The target was thioredoxin: MASNVTDKSFEEEVLKSDLPVLVDFWAEWCSPCRMLTPIIEEISKDLESKVKVLKMNIDENPEIPSKYGIRSIPTVMLFKNGEQKDTKVGLHQKNSLIEWINNNI

The starting nanobody, numbered sequentially along its chain, was: QLQLVESGGGLVQAGGSLRLSCTASGRTIMMGWFRQGPGKEREFVARIIVINGRTYYADSVKGRFTISRDNAKNTLYLQMNSLKSEDTAVYYCAAVSEGSYSLTNLYDSWGKGTRVTVSS

Here is the predicted structure of the unmutated complex.
Amino acid sequence: MASNVTDKSFEEEVLKSDLPVLVDFWAEWCSPCRMLTPIIEEISKDLESKVKVLKMNIDENPEIPSKYGIRSIPTVMLFKNGEQKDTKVGLHQKNSLIEWINNNI
Amino acid sequence: QLQLVESGGGLVQAGGSLRLSCTASGRTIMMGWFRQGPGKEREFVARIIVINGRTYYADSVKGRFTISRDNAKNTLYLQMNSLKSEDTAVYYCAAVSEGSYSLTNLYDSWGKGTRVTVSS
């Protein structure tokens, strides 16, 4: 299951990760974020050895979303070797996201 | 597009209480209160998530203010206790409509405000 990441844990869990990291930025009030959750969980299982999947609640963690310019939710962001590689905004189907992830890791 | 109508403002002595109300004309996913004091920028006071009732407060009002909502009446409340002179402001009701997920203009509907004056 995708673990949570916080403003305080982001450096260790995302930027210093040995694996590429997918971060799902979400909020409880965001209906399309809730629709994306089961898709993200499936991807986490399917790509377990290739990508680390984390979720960040933007209501509880304002610093990182501001730093990376998150302007709408849901947003998923891919990191590799401490660098932001690419971003997808909005609700996307599982196969589209997997293809996008594979093209960037 | 939503109409938000605030009421309940007025003059109150320090240490007193007021209850603000805000009735919304349509469906919302989150509602909140903001305030603007004399010569200050508008600031966040409190918000409530409609689907689960979770609340958030600015540090300056925690323990003194309570936000709540009556789903049947589509009405938002702010109970303000232990009022201080620095609480003097125009209080604005704000709402997030279904389908609005932009963070830069998150609150897409605003009331005209209700004035609260706290005298010493």

All structures and binding outcomes here were computed, and none was measured.

## Round 1

Y101->R + L106->G replaced two binder residues that lay against target W29. Y101 also touched target C30 and P32 and shared a backbone hydrogen bond with I73. The pair was expected to lower affinity sharply. No reliable pose emerged, possibly because both swaps stripped nonpolar surface from around W29.

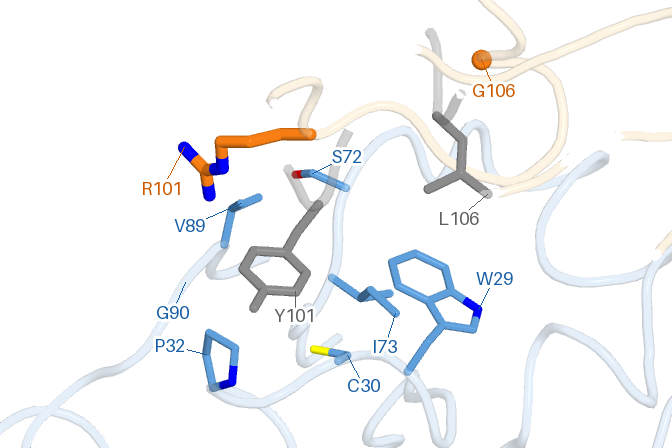
Y101->R + L106->G near target W29, C30, P32 and I73, with old side chains gray, new ones orange and target residues blue. Dashes in these pictures mark polar contacts in a single prediction; the discussion ignores those that don't recur across predictions.

## Round 2

I29->S + Y101->V shrank binder I29, which touched target W29, and the tyrosine beside target W29, C30 and P32. Predicted affinity came out ahead of the start, making this the best design so far.

S29 still touched W29 and hydrogen-bonded to its backbone. V101 gave up W29 and C30 but met target P32 and I73, keeping the backbone bond. Binder I49 gained target E28 and binder I51 gained R34, while binder Y56 lost D59. The new hydrogen bond may have helped, though neither swap was tested alone.

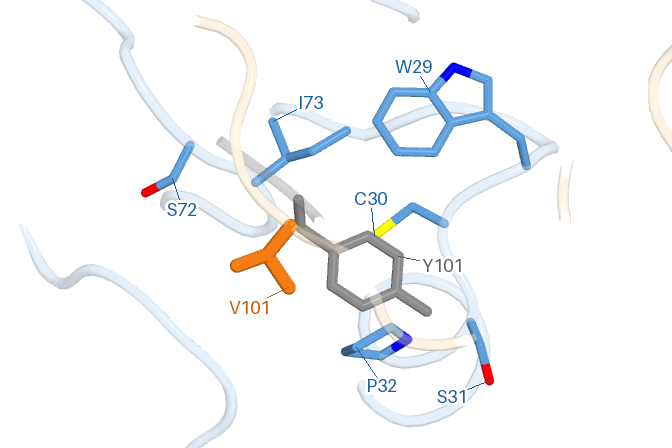
Y101->V beside target W29, C30, P32 and I73.

## Round 3

N52->L + L103->W altered binder N52, hydrogen-bonded to target E28, and L103, which nestled among target W29, I58 and I70 through I73 with a backbone bond to R71. According to the model, the pair likely diminished binding greatly. The binder could not be placed with confidence. Leucine cannot make asparagine's side-chain hydrogen bond, and tryptophan may have overfilled the pocket.

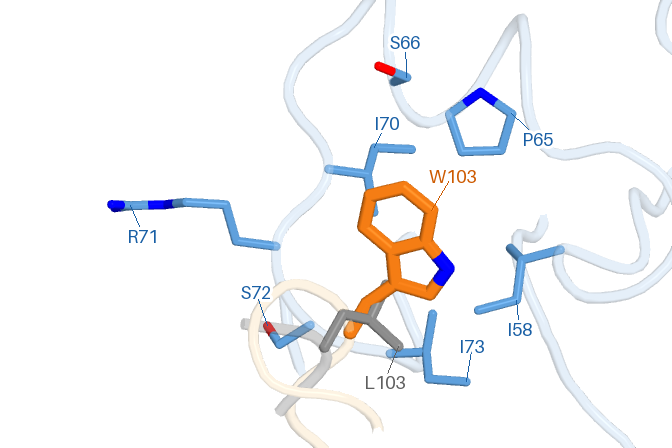
L103->W among target I58, I70, R71, S72 and I73.

## Round 4

R54->Y + L103->S changed the same leucine and binder R54, which formed salt bridges with target E28 and E60. The predicted effect on binding was a large reduction. No dependable complex formed, plausibly because tyrosine lacks the charge and serine is too small and polar for the pocket.

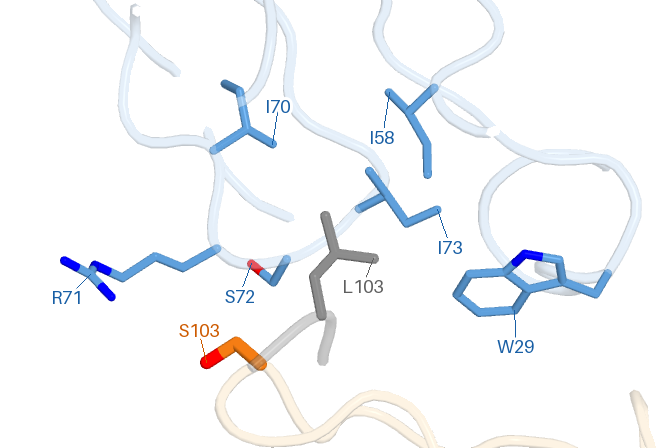
L103->S, laid onto the earlier design's pose, near target W29, I58 and I70 through I73.

## Round 5

Y56->F + L106->I involved binder Y56, then without a stable target contact, and L106, which rested on target W29. The pair was expected to leave affinity about intact and was not kept. F56 also lacked a stable partner and I106 still met W29, though binder I49 lost it. Both swaps probably preserved enough size and character to be tolerated.

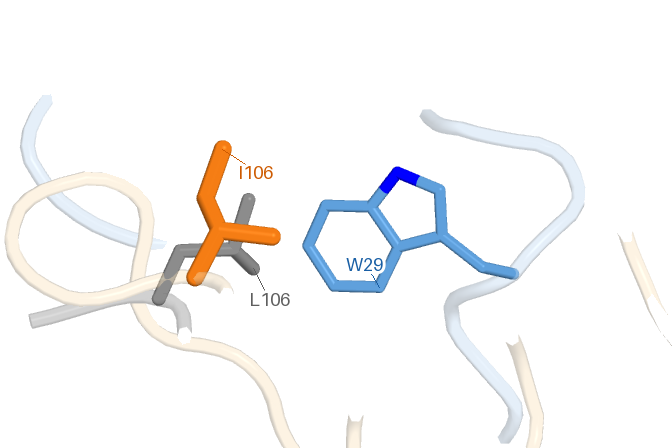
L106->I beside target W29.

## Round 6

T104->D put an acid where the binder's threonine leaned on target R71. Predicted affinity came out even with the best design so far, and threonine stayed. Aspartate only grazed R71, so the opposite charges apparently found no useful pairing.

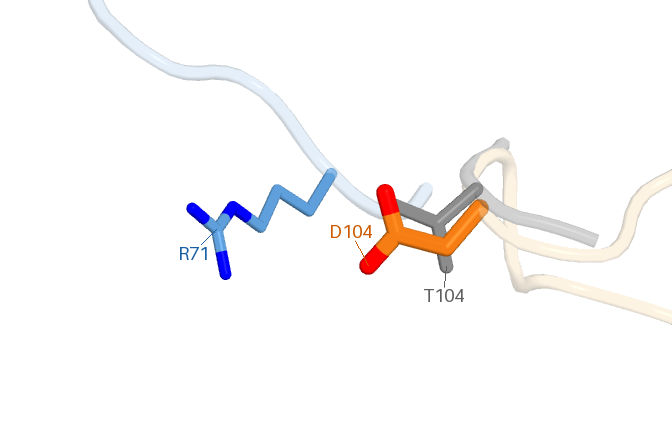
T104->D beside target R71.

## Round 7

S29->R + T104->I replaced the binder serine bonded to the backbone of target W29 and the threonine against target R71. In the model, the pair likely weakened binding severely. No trustworthy pose remained. Arginine may have been too long for the space beside W29, but its effect could not be separated from the isoleucine's.

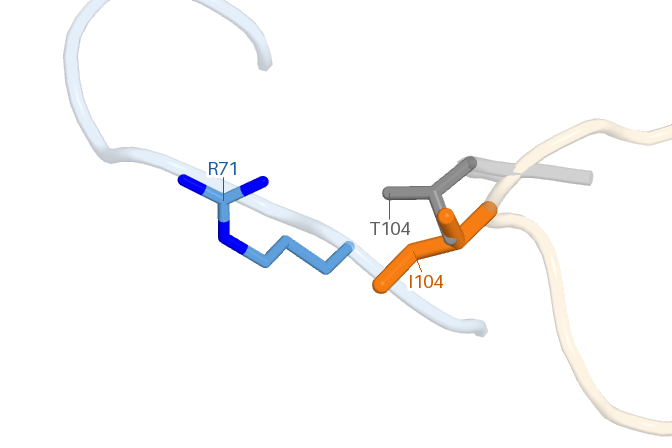
T104->I, laid onto the earlier design's pose, beside target R71.

## Round 8

L106->F put an aromatic ring where the binder's leucine met target W29. The computed effect on binding was a steep reduction, with no settled pose. Since isoleucine had been tolerated, this spot probably suited a medium aliphatic side chain better than a larger, rigid ring.

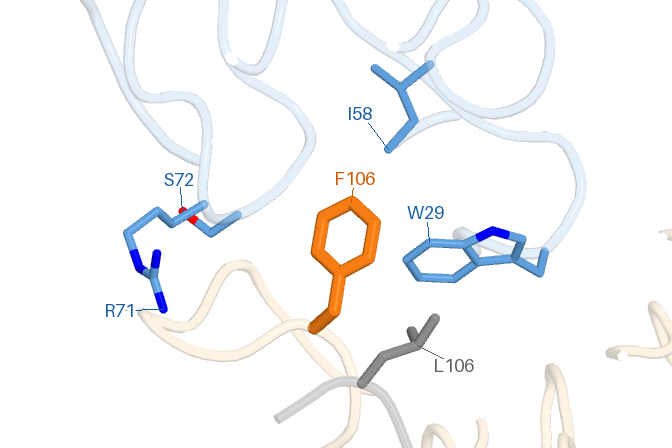
L106->F near target W29, I58, R71 and S72.

## Round 9

I51->L + R54->M changed binder I51, against target R34, and the arginine bridging target E28 and E60. The pair was expected to lower affinity greatly. L51 still touched R34, while M54 lay against E28 with neither salt bridge. Losing the positive charge beside two acids was the likelier cause.

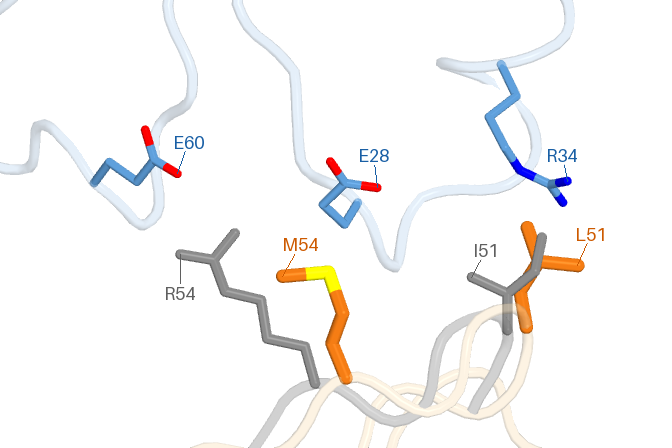
I51->L + R54->M with target E28, R34 and E60.

## Round 10

I49->Y enlarged a binder residue that sat against target E28 and W29. Modelled affinity came out behind the best design so far. Tyrosine kept E28 and hydrogen-bonded to target D59 but lost W29, suggesting that the new bond did not repay the nonpolar contact.

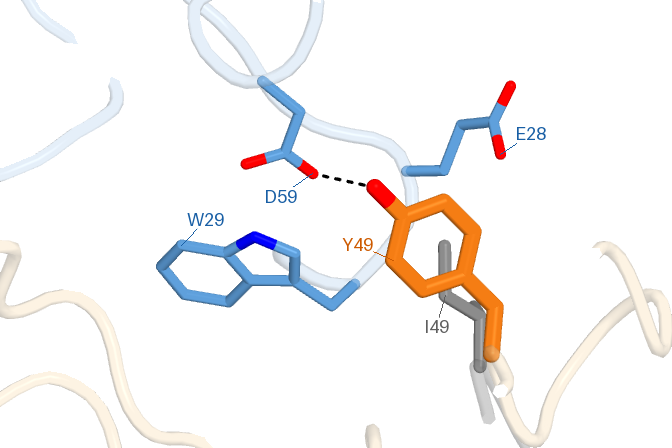
I49->Y near target E28, W29 and D59.

## Round 11

R47->K + V101->Y exchanged the binder arginine salt-bridged to target D59 and restored tyrosine where valine touched target P32 and I73. The model indicated that the pair likely enhanced binding, and it became the best design so far.

K47 kept the salt bridge, and Y101 added target W29 and C30 to valine's contacts. Binder Y56 gained target E60, while binder S29 lost its hydrogen bond and L103 lost target I58. The ring's broader coverage may explain the gain, though lysine could have contributed.

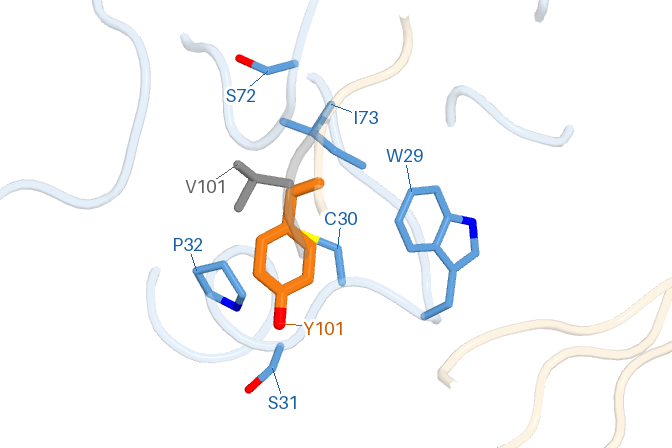
V101->Y beside target W29, C30, P32 and I73.

## Round 12

Y56->A + Y101->L removed two binder rings, one against target D59 and E60, the other across target W29, C30, P32 and I73. The predicted effect on binding was a large reduction. A56 had no lasting contact, and L101 kept only P32 and the backbone bond to I73. Lost packing at both sites was a plausible cause.

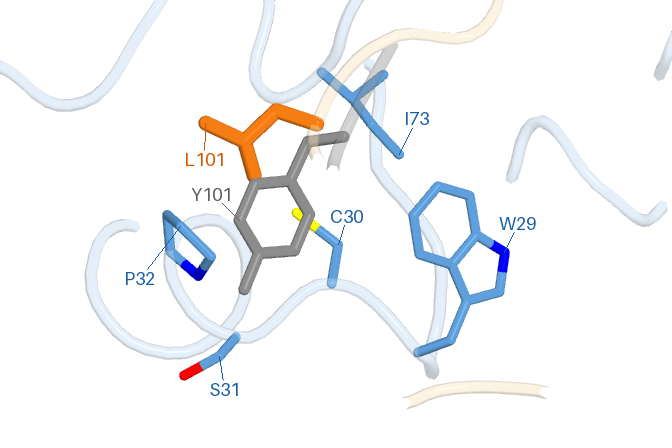
Y101->L near target W29, C30, P32 and I73.

## Round 13

I49->L + S102->G changed binder I49, against target E28 and W29, and S102, which brushed target R71 and S72. The pair was expected to lower affinity sharply.

The binder shifted. L49 kept only W29, G102 formed a backbone bond with target L91, and binder L106 reached target I58 and R71. Binder Y101 lost W29 and I73, including its backbone bond. Glycine's flexibility may have let the loop rearrange, though the leucine could also have mattered.

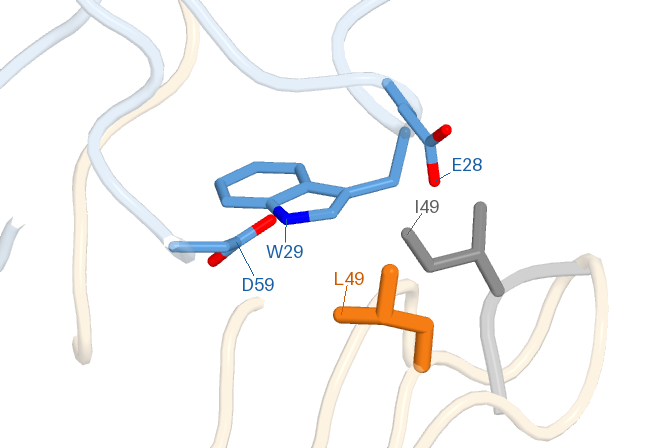
I49->L near target E28, W29 and D59.

## Round 14

T28->S trimmed a binder residue with no consistent target contact. Computed affinity came out even with the best design so far, and the swap was dropped. Serine made no lasting contact either, which probably explained the tolerance. Elsewhere, binder L103 regained target I58 and binder V96 lost target W29.

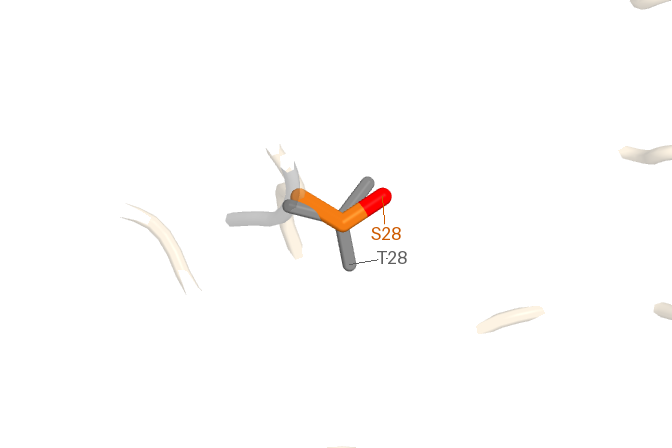
T28->S, with no target residue close enough to draw.

## Round 15

I49->K + T104->W replaced the binder isoleucine on target E28 and W29 and the threonine then skimming target R71. By the model's account, the pair likely diminished binding greatly. No convincing pose was found. A charge beside W29, extra bulk beside R71, or both may have disrupted the fit.

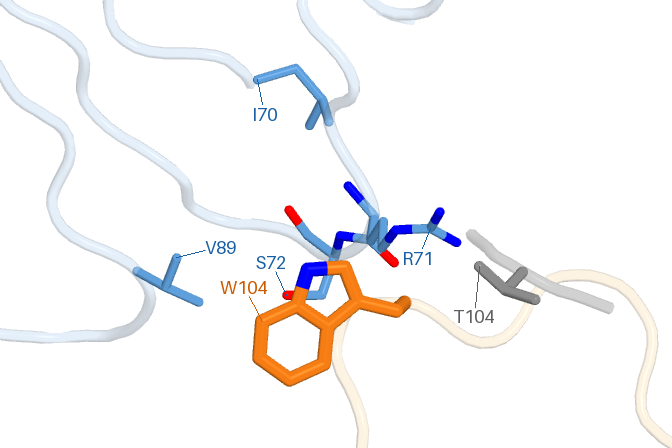
T104->W, laid onto the earlier design's pose, near target I70, R71, S72 and V89.

## Round 16

S100->N changed a binder residue in glancing contact with target W29. The predicted effect on binding was an improvement, and the swap was carried forward. Asparagine touched W29 just as lightly, so the contacts did not explain the gain.

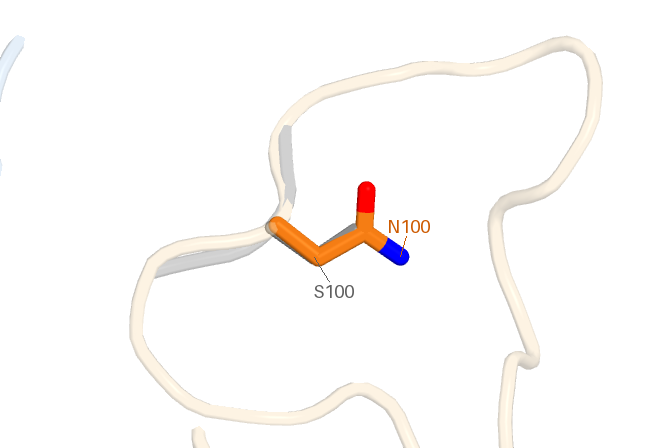
S100->N, with no target residue near enough to show.

## Round 17

I51->Y + Y101->L altered binder I51, then only grazing target E28 and R34, and the tyrosine spanning target W29, C30, P32 and I73. Predicted affinity came out behind the best design so far. Y51 settled against R34, while L101 kept C30, P32 and the backbone bond but stopped packing against W29 and I73. The firmer R34 contact apparently did not offset that loss.

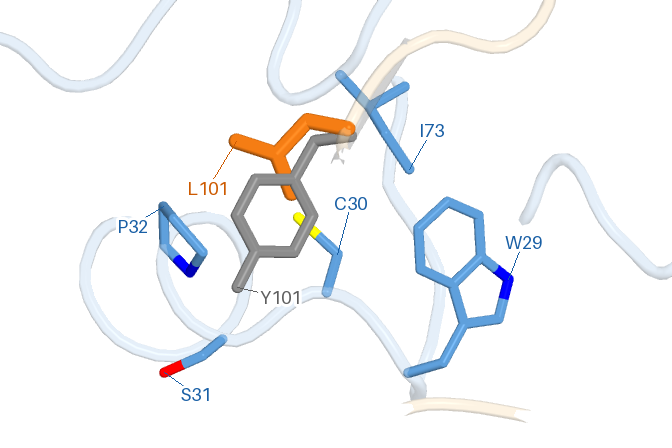
Y101->L beside target W29, C30, P32 and I73.

## The best design

The round 16 design was best overall, with predicted binding far better than the start. It carried I29->S + R47->K + S100->N, with position 101 back at tyrosine.

Its sequence was: QLQLVESGGGLVQAGGSLRLSCTASGRTSMMGWFRQGPGKEREFVAKIIVINGRTYYADSVKGRFTISRDNAKNTLYLQMNSLKSEDTAVYYCAAVSEGNYSLTNLYDSWGKGTRVTVSS

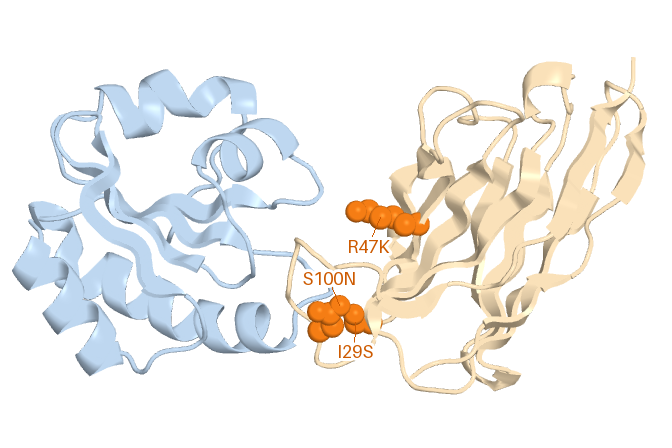
The final complex, with the target pale blue, the binder pale orange and the side chains from I29->S + R47->K + S100->N as orange spheres.

## What thioredoxin wants from a binder

The predictions favored nonpolar side chains around target W29, supplied by binder M30, I49, Y101, L103 and L106. Binder positions 101 and 103 also held target I73 and R71 through backbone hydrogen bonds. Tyrosine gave the broadest coverage at 101, although valine appeared in one improved design. Isoleucine was preferred at 49, leucine at 103, and either at 106.

Against the target's acidic E28, D59 and E60, the predictions favored positive charges at binder 47 and 54, a hydrogen-bond donor at 52 and an aromatic ring at 56. Asparagine was preferred to serine at binder 100, and a small polar residue at 29 accompanied a gain.

The clearest things to avoid were aromatic rings at binder 49 and 106, each of which lowered predicted binding alone. Paired swaps argued, less directly, against removing the charge at 54, resizing 103, or placing leucine at 101, arginine at 29 or 101, large hydrophobic residues at 104, or glycine at 102 or 106.